# Tuning a minibinder against a bacterial acetyltransferase-domain protein

The target is a maltose/galactoside acetyltransferase domain-containing protein from Gammaproteobacteria, and the sequence used here may be just one domain of it. The binding site is a mostly helical stretch at its N-terminus, where aromatic and aliphatic side chains lie among lysines and arginines.

Target sequence: MLALKKFVCLFYYIAYRNILKKTNKPKINGRVRLIGSIEFGNNNHLNGAELQGQGGIVIGDNFHSAKGLVILTQNHNWKGSALPYDNTVIKKKVVIGDNVWVGMNVIILPGVKIGEGCIIQAGSVVSKDIPDLAIAGGNPANVIKLRDHNHYYGLKKSEKFH

Starting 63-residue minibinder: SLEGLLSPSLRPHYRATVAIIMEGERTGDKKKARRRLLKIAQKHKDDPEDYKLFREFVEEQYP

Structure prediction before any mutation:
């Protein structure tokens, strides 16, 4: 069934051509929903994702998602003229660095910057910036530990990318 | 849900393509599958990027 999987990927490229013509094309290995402005670097893998880029999404090189990724870049305005929110929208760009791996069912909220080399554990809700090389998890997501600096940059300098 | 993202004119092409691939896998007749898929590709000739993507897929998977 390899031919069928590649053919489904072709139809995702057709369905989202207006977005994907403006950027590098990720390898799509699962169900995706793409909205708005999304920029991809090279060698990105989407194994199931909903990317709501109305406020802009920028993803670097060698990004890998597991199933169930959701990225949001806008909120209703709850500080406006009506309850529970008014008819305006607040848009905030999400930026993801190079060599990031997100686990299954991760949610990334508007305005978050995820540094290069991060691992985001399955089931996390990322509501604030995550520094370079962090392994982070939870709801809200917090830094658990850092990757070994020399090991990471050794692999990066040698271009050892999956 | 991918079919729901496609325009109504593309949905029959998607369904036909899936059926052709599955029949070719079931029967082993890759030459017939290639010929039928190239016919589907021709229906995209008025959109050069779609046509190119379709042709490249067929030539890669059914050389």
């Amino acid at each position: 069934m390899l031919a069928l999987k590649k053919f489904v990927c072709l139809f995702y490229y057709i369905a989202y051509r207006n977005i994907l013509k403006k950027t590098n094309k990720p390898k799509i290995n699962g169900r995706v929903r793409l909205i708005g402005s999304i920029e991809f670097g090279n060698n990105n893998h989407l194994n199931g994702a909903e990317l709501q880029g109305q406020g802009g999404i920028v993803i670097g090189d060698n990004f890998h998602s597991a199933k169930g990724l959701v990225i949001l870049t806008q909120n209703h305005n709850w500080k406006g003229s009506a309850l529970p929110y008014d008819n305006t929208v607040i848009k905030k760009k999400v930026v993801i660095g190079d060599n990031v791996w997100v686990g299954m069912n991760v949610i990334i909220l508007p305005g978050v910057k995820i540094g290069e080399g991060c691992i985001i554990q399955a089931g996390s809700v990322v509501s604030k910036d995550i520094p370079d090389l962090a392994i982070a998890g939870g709801n809200p997501a917090n830094v658990i530990k850092l990757r070994d600096h020399n090991h990471y940059y050794g692999l990066k300098k040698s271009e050892k990318f999956h | 849900s991918l079919e729901g993202l496609l325009s109504p004119s593309l949905r029959p092409h998607y369904r036909a393509t899936v059926a052709i691939i599955m029949e070719g896998e079931r029967t082993g007749d890759k030459k017939k599958a290639r010929r039928r898929l190239l016919k589907i590709a021709q229906k995209h000739k008025d959109d050069p990027e779609d046509y190119k993507l379709f042709r490249e897929f067929v030539e890669e998977q059914y050389p």

Nothing here was measured: all structures and effects on binding are computed predictions.

The starting binder meets the target mainly through its N-terminal loop and helices 1 and 3. Each variant is compared with the template, meaning the best design so far, and every change is made in the binder.

## D50V

Swap in D50V and the design is predicted to bind more strongly. In helix 3, D50 lies against target I14 and forms a salt bridge with target R17. Valine keeps the I14 contact, binder L53 joins it there, and binder E49 takes over the bridge. A nonpolar side chain probably suits the neighboring isoleucine better than a carboxylate does. D50V enters the template.

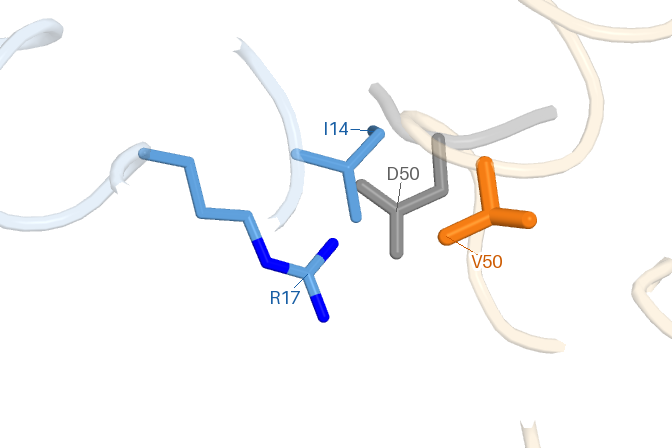
D50V beside target I14 and R17, with the old side chain gray, the new one orange and target residues blue. These views use one predicted model apiece and draw its polar contacts as dashes; only those that persist from model to model count as bonds in the text.

## L5Y

When L5Y is modeled, the stability of the complex is essentially unaffected. The loop leucine rests on target Y12 and Y16, whereas tyrosine meets target R33 instead. The new contact may offset those lost. The template keeps L5.

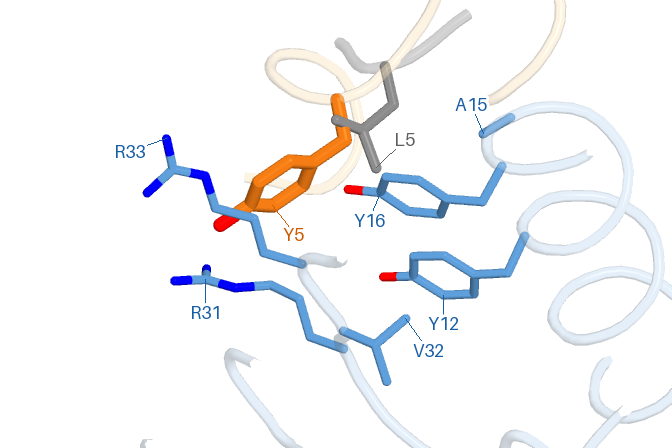
L5Y with target Y12, Y16, R33 and nearby residues.

## Q61E

Modeling suggests that with Q61E the binder retains its affinity. Glutamate preserves this helix 3 position's contact with target A3 and adds a salt bridge to target K6. However, binder E60 loses its own bridge to that lysine, so one ion pair seems simply to replace another. Q61 stays.

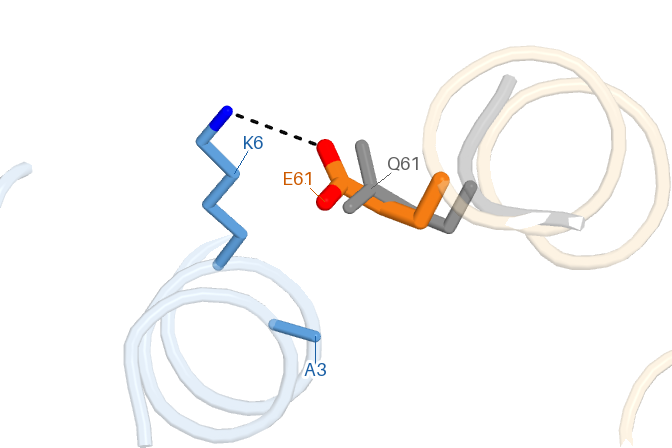
Q61E with target A3 and K6.

## L2I

Note that L2I is expected to leave the strength of the complex unchanged. The loop leucine touches target V8, F11 and Y12. Isoleucine loses V8 but holds both aromatic rings, which appears sufficient. The change is not kept.

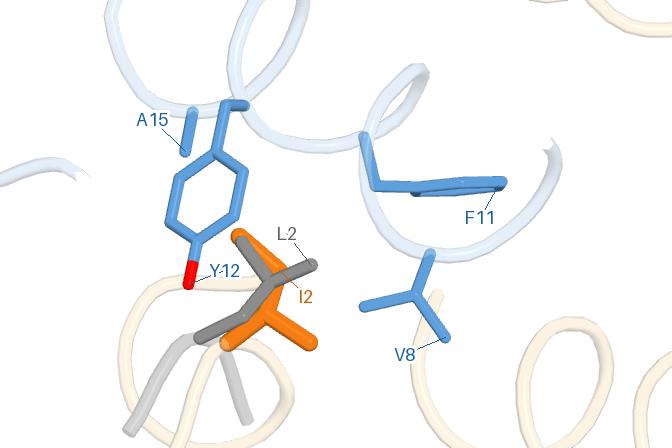
L2I with target V8, F11, Y12 and A15.

## I21V

For I21V, the model expects binding to rise sharply. Both side chains reach from helix 1 to target A3, L4 and F7, so their own contacts do not explain the gain. Around them, binder T17 gains target F11, binder L37 gains target F7 and binder F54 regains target L10, while some other contacts lapse. Removing a methyl group may let the helices settle together more comfortably. I21V joins the template.

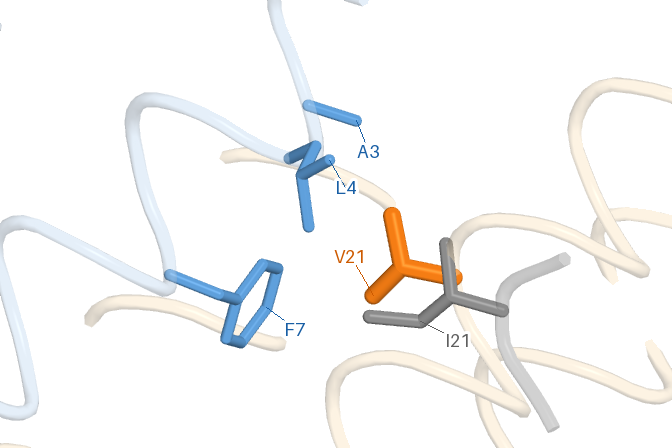
I21V with target A3, L4 and F7.

## V18R

Swap in V18R and predicted binding ends up much like the template's. In helix 1, valine contacts target L4, while arginine lies against target F7. Binder V21 and L37 both lose touch with that ring, so gains and losses may cancel. The template is unchanged.

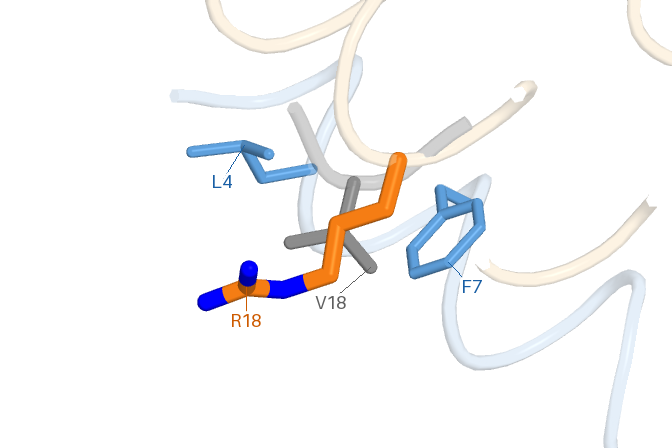
V18R with target L4 and F7.

## E49D

When E49D is modeled, the complex is about as stable as before. In the current template, E49 of helix 3 only grazes target R17, and the shorter aspartate makes no lasting contact. There was apparently little to lose, and E49 stays.

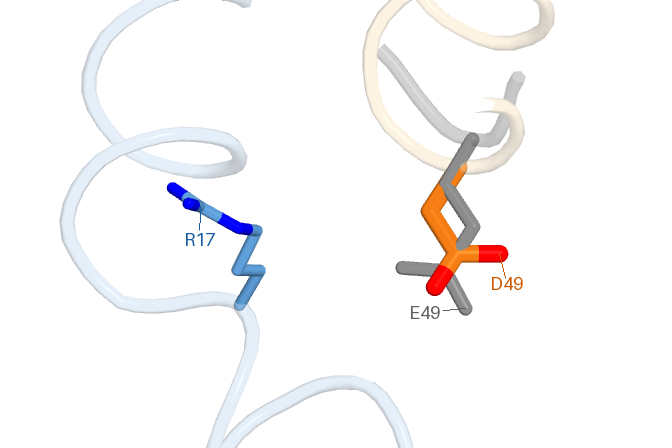
E49D with target R17.

## S1A

Modeling suggests that the binder keeps its affinity upon S1A. Serine and alanine alike just brush target R31 from the tip of the chain, so the hydroxyl probably contributes little. The template retains S1.

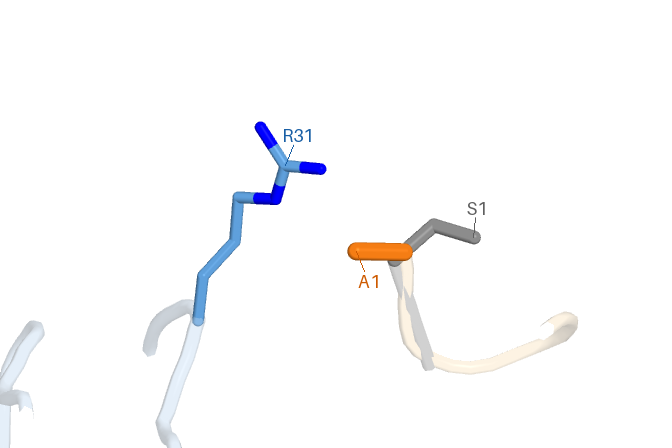
S1A with target R31.

## V18R and H44L

Together, V18R and H44L are expected to strengthen the complex. Arginine again trades target L4 for F7. Position 44, in helix 2, has no persistent contact with the target as either histidine or leucine.

Since V18R alone is neutral, H44L seems to matter, either by itself or in concert with the arginine. Leucine favors helices and might steady the binder's fold, but the contacts do not establish a cause. Both changes enter the template.

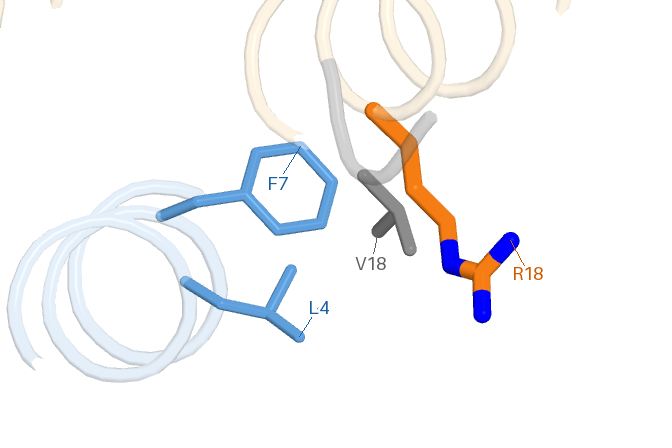
V18R, one of the paired changes, with target L4 and F7.

## V21I

For V21I, the model expects binding to fall. Valine now touches target A3 and L4. Isoleucine touches target A3 and F7, and binder E25 loses its contact with A3. This agrees with the earlier comparison and suggests a tight spot where one extra methyl group is unwelcome. V21 stays.

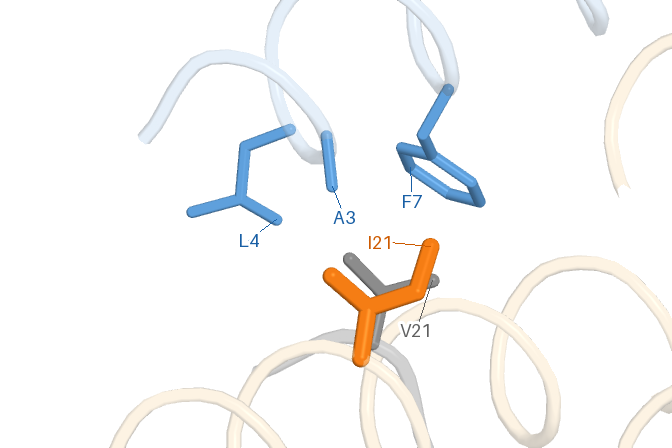
V21I with target A3, L4 and F7.

## L6R

Swap in L6R and the result is a far weaker predicted binder. The loop leucine nestles against target F11 and A15, but arginine loses F11 and only skims A15. A new hydrogen bond from binder E25 to the backbone of target M1 does not make up for it. The likely cost is lost hydrophobic packing, together with a charge placed beside a nonpolar patch. L6 is retained.

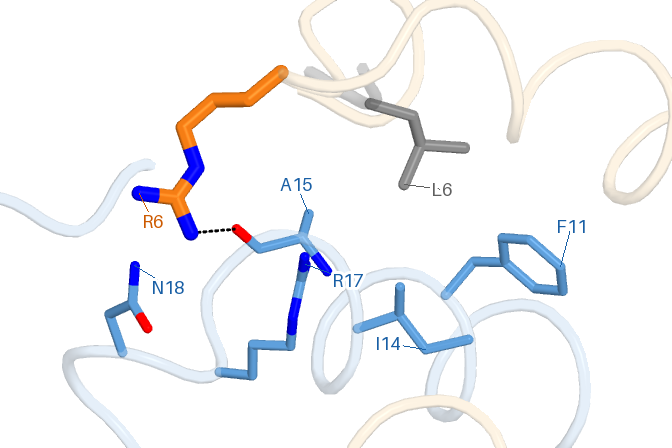
L6R with target F11, A15 and nearby residues.

## L2Y

When L2Y is modeled, the complex is destabilized. Tyrosine gives up leucine's contacts with target V8, F11 and Y12 for one with target R31, and binder T17 also loses F11. Given that isoleucine is tolerated, this patch seems to prefer an aliphatic side chain to a larger, more polar ring. The template keeps L2.

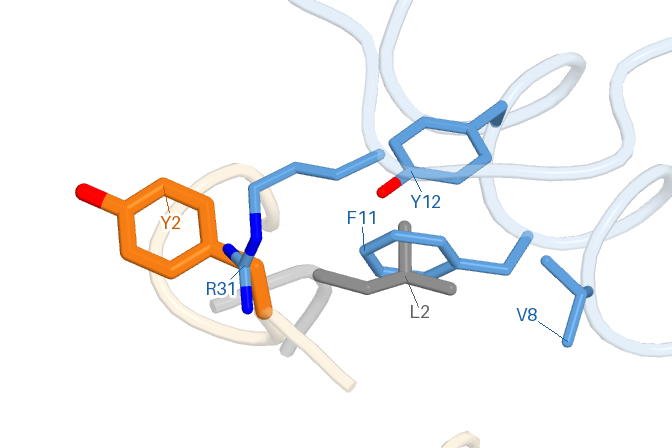
L2Y with target V8, F11, Y12 and R31.

## F57W

Modeling suggests that affinity is preserved with F57W. In helix 3, phenylalanine covers target K6, F7 and L10. Tryptophan keeps the latter two and hydrogen-bonds to the K6 backbone, but binder E60 loses its salt bridge, which may cancel any benefit. F57 stays.

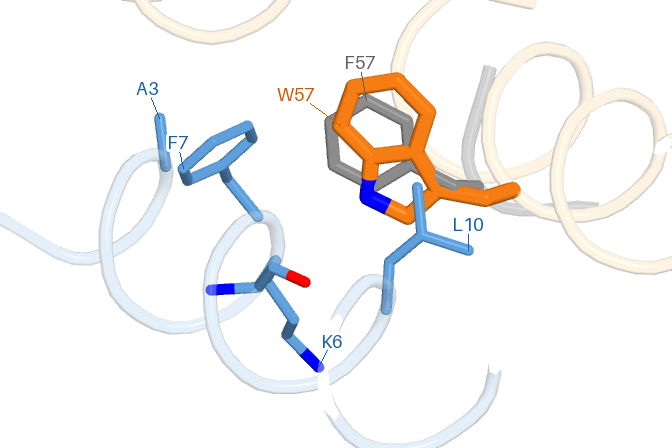
F57W with target A3, K6, F7 and L10.

## E60Q

Note that E60Q is expected to leave the complex about as strong as it was. Glutamine gives up the salt bridge to target K6 and finds no stable replacement. Surface ion pairs compete with water and often contribute little, as may be the case here. The change is not carried forward.

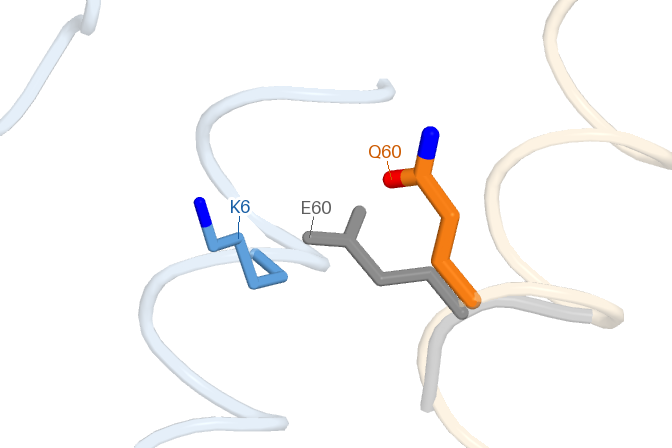
E60Q with target K6.

## E25I and F54L

For E25I with F54L, the model expects binding to drop. In helix 1, E25 contacts target M1 and A3, while isoleucine keeps only M1. In helix 3, F54 rests on target L10, which the smaller leucine hardly reaches. Either loss could be responsible, as neither change is tested alone. Both are discarded.

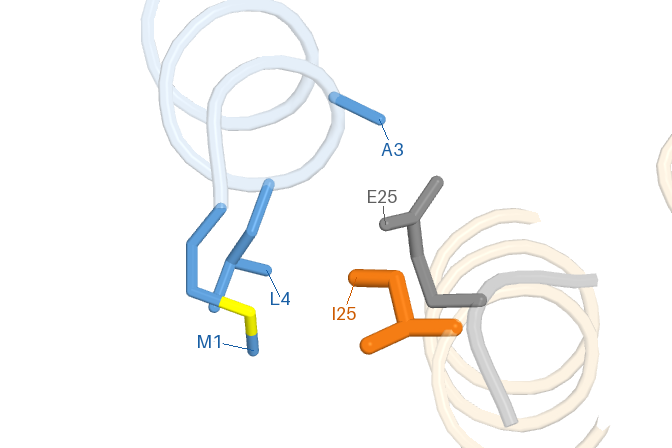
E25I, one of the paired changes, with target M1, A3 and L4.

## F57Y

Swap in F57Y and the design is predicted to bind much as the template does. Tyrosine preserves the contacts with target K6, F7 and L10 and adds a hydrogen bond to the backbone of target A3. Meanwhile, binder E25 loses A3 and binder E60 loses its salt bridge. As with tryptophan, the exchange appears even, and F57 remains.

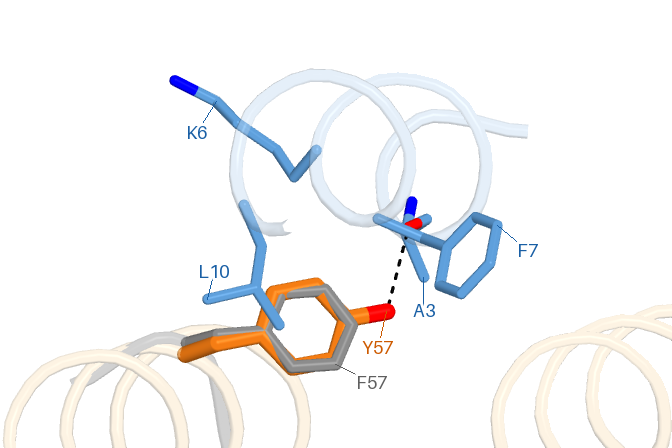
F57Y with target A3, K6, F7 and L10.

## The final design

The best design carries V18R, I21V, H44L and D50V. It is predicted to bind far better than the start, and its interface is modeled with confidence.

Final sequence: SLEGLLSPSLRPHYRATRAIVMEGERTGDKKKARRRLLKIAQKLKDDPEVYKLFREFVEEQYP

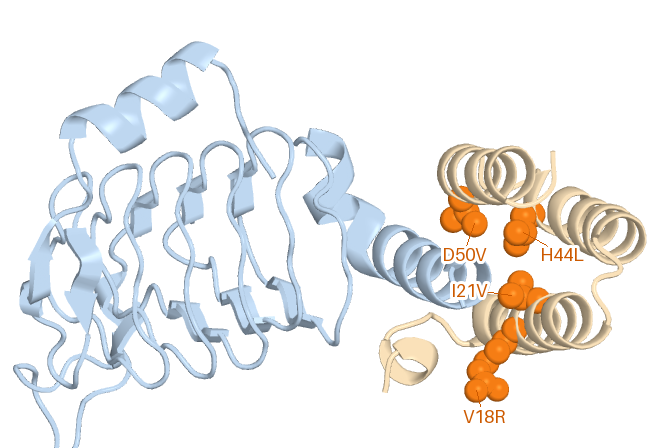
The final complex, with the target pale blue, the binder pale orange and side chains that differ from the start as orange spheres.

## What this target wants from a binder

The predictions favor well-fitted nonpolar side chains along the target's N-terminal helical face. In the binder's loop, that means leucine or isoleucine at position 2, against target F11 and Y12, and leucine at 6, against target F11 and A15. Valine is preferred to isoleucine at 21, beside target A3 and L4, and to aspartate at 50, beside target I14. At 57, phenylalanine, tyrosine and tryptophan serve about equally over target F7 and L10. Binder R18 and L44 are favored as a pair.

The predictions argue against arginine at binder position 6 above all, and also against tyrosine at 2, isoleucine at 21 and the combination of E25I with F54L. Moving or removing the salt bridge to target K6 makes little computed difference, so hydrophobic fit appears to deserve attention first.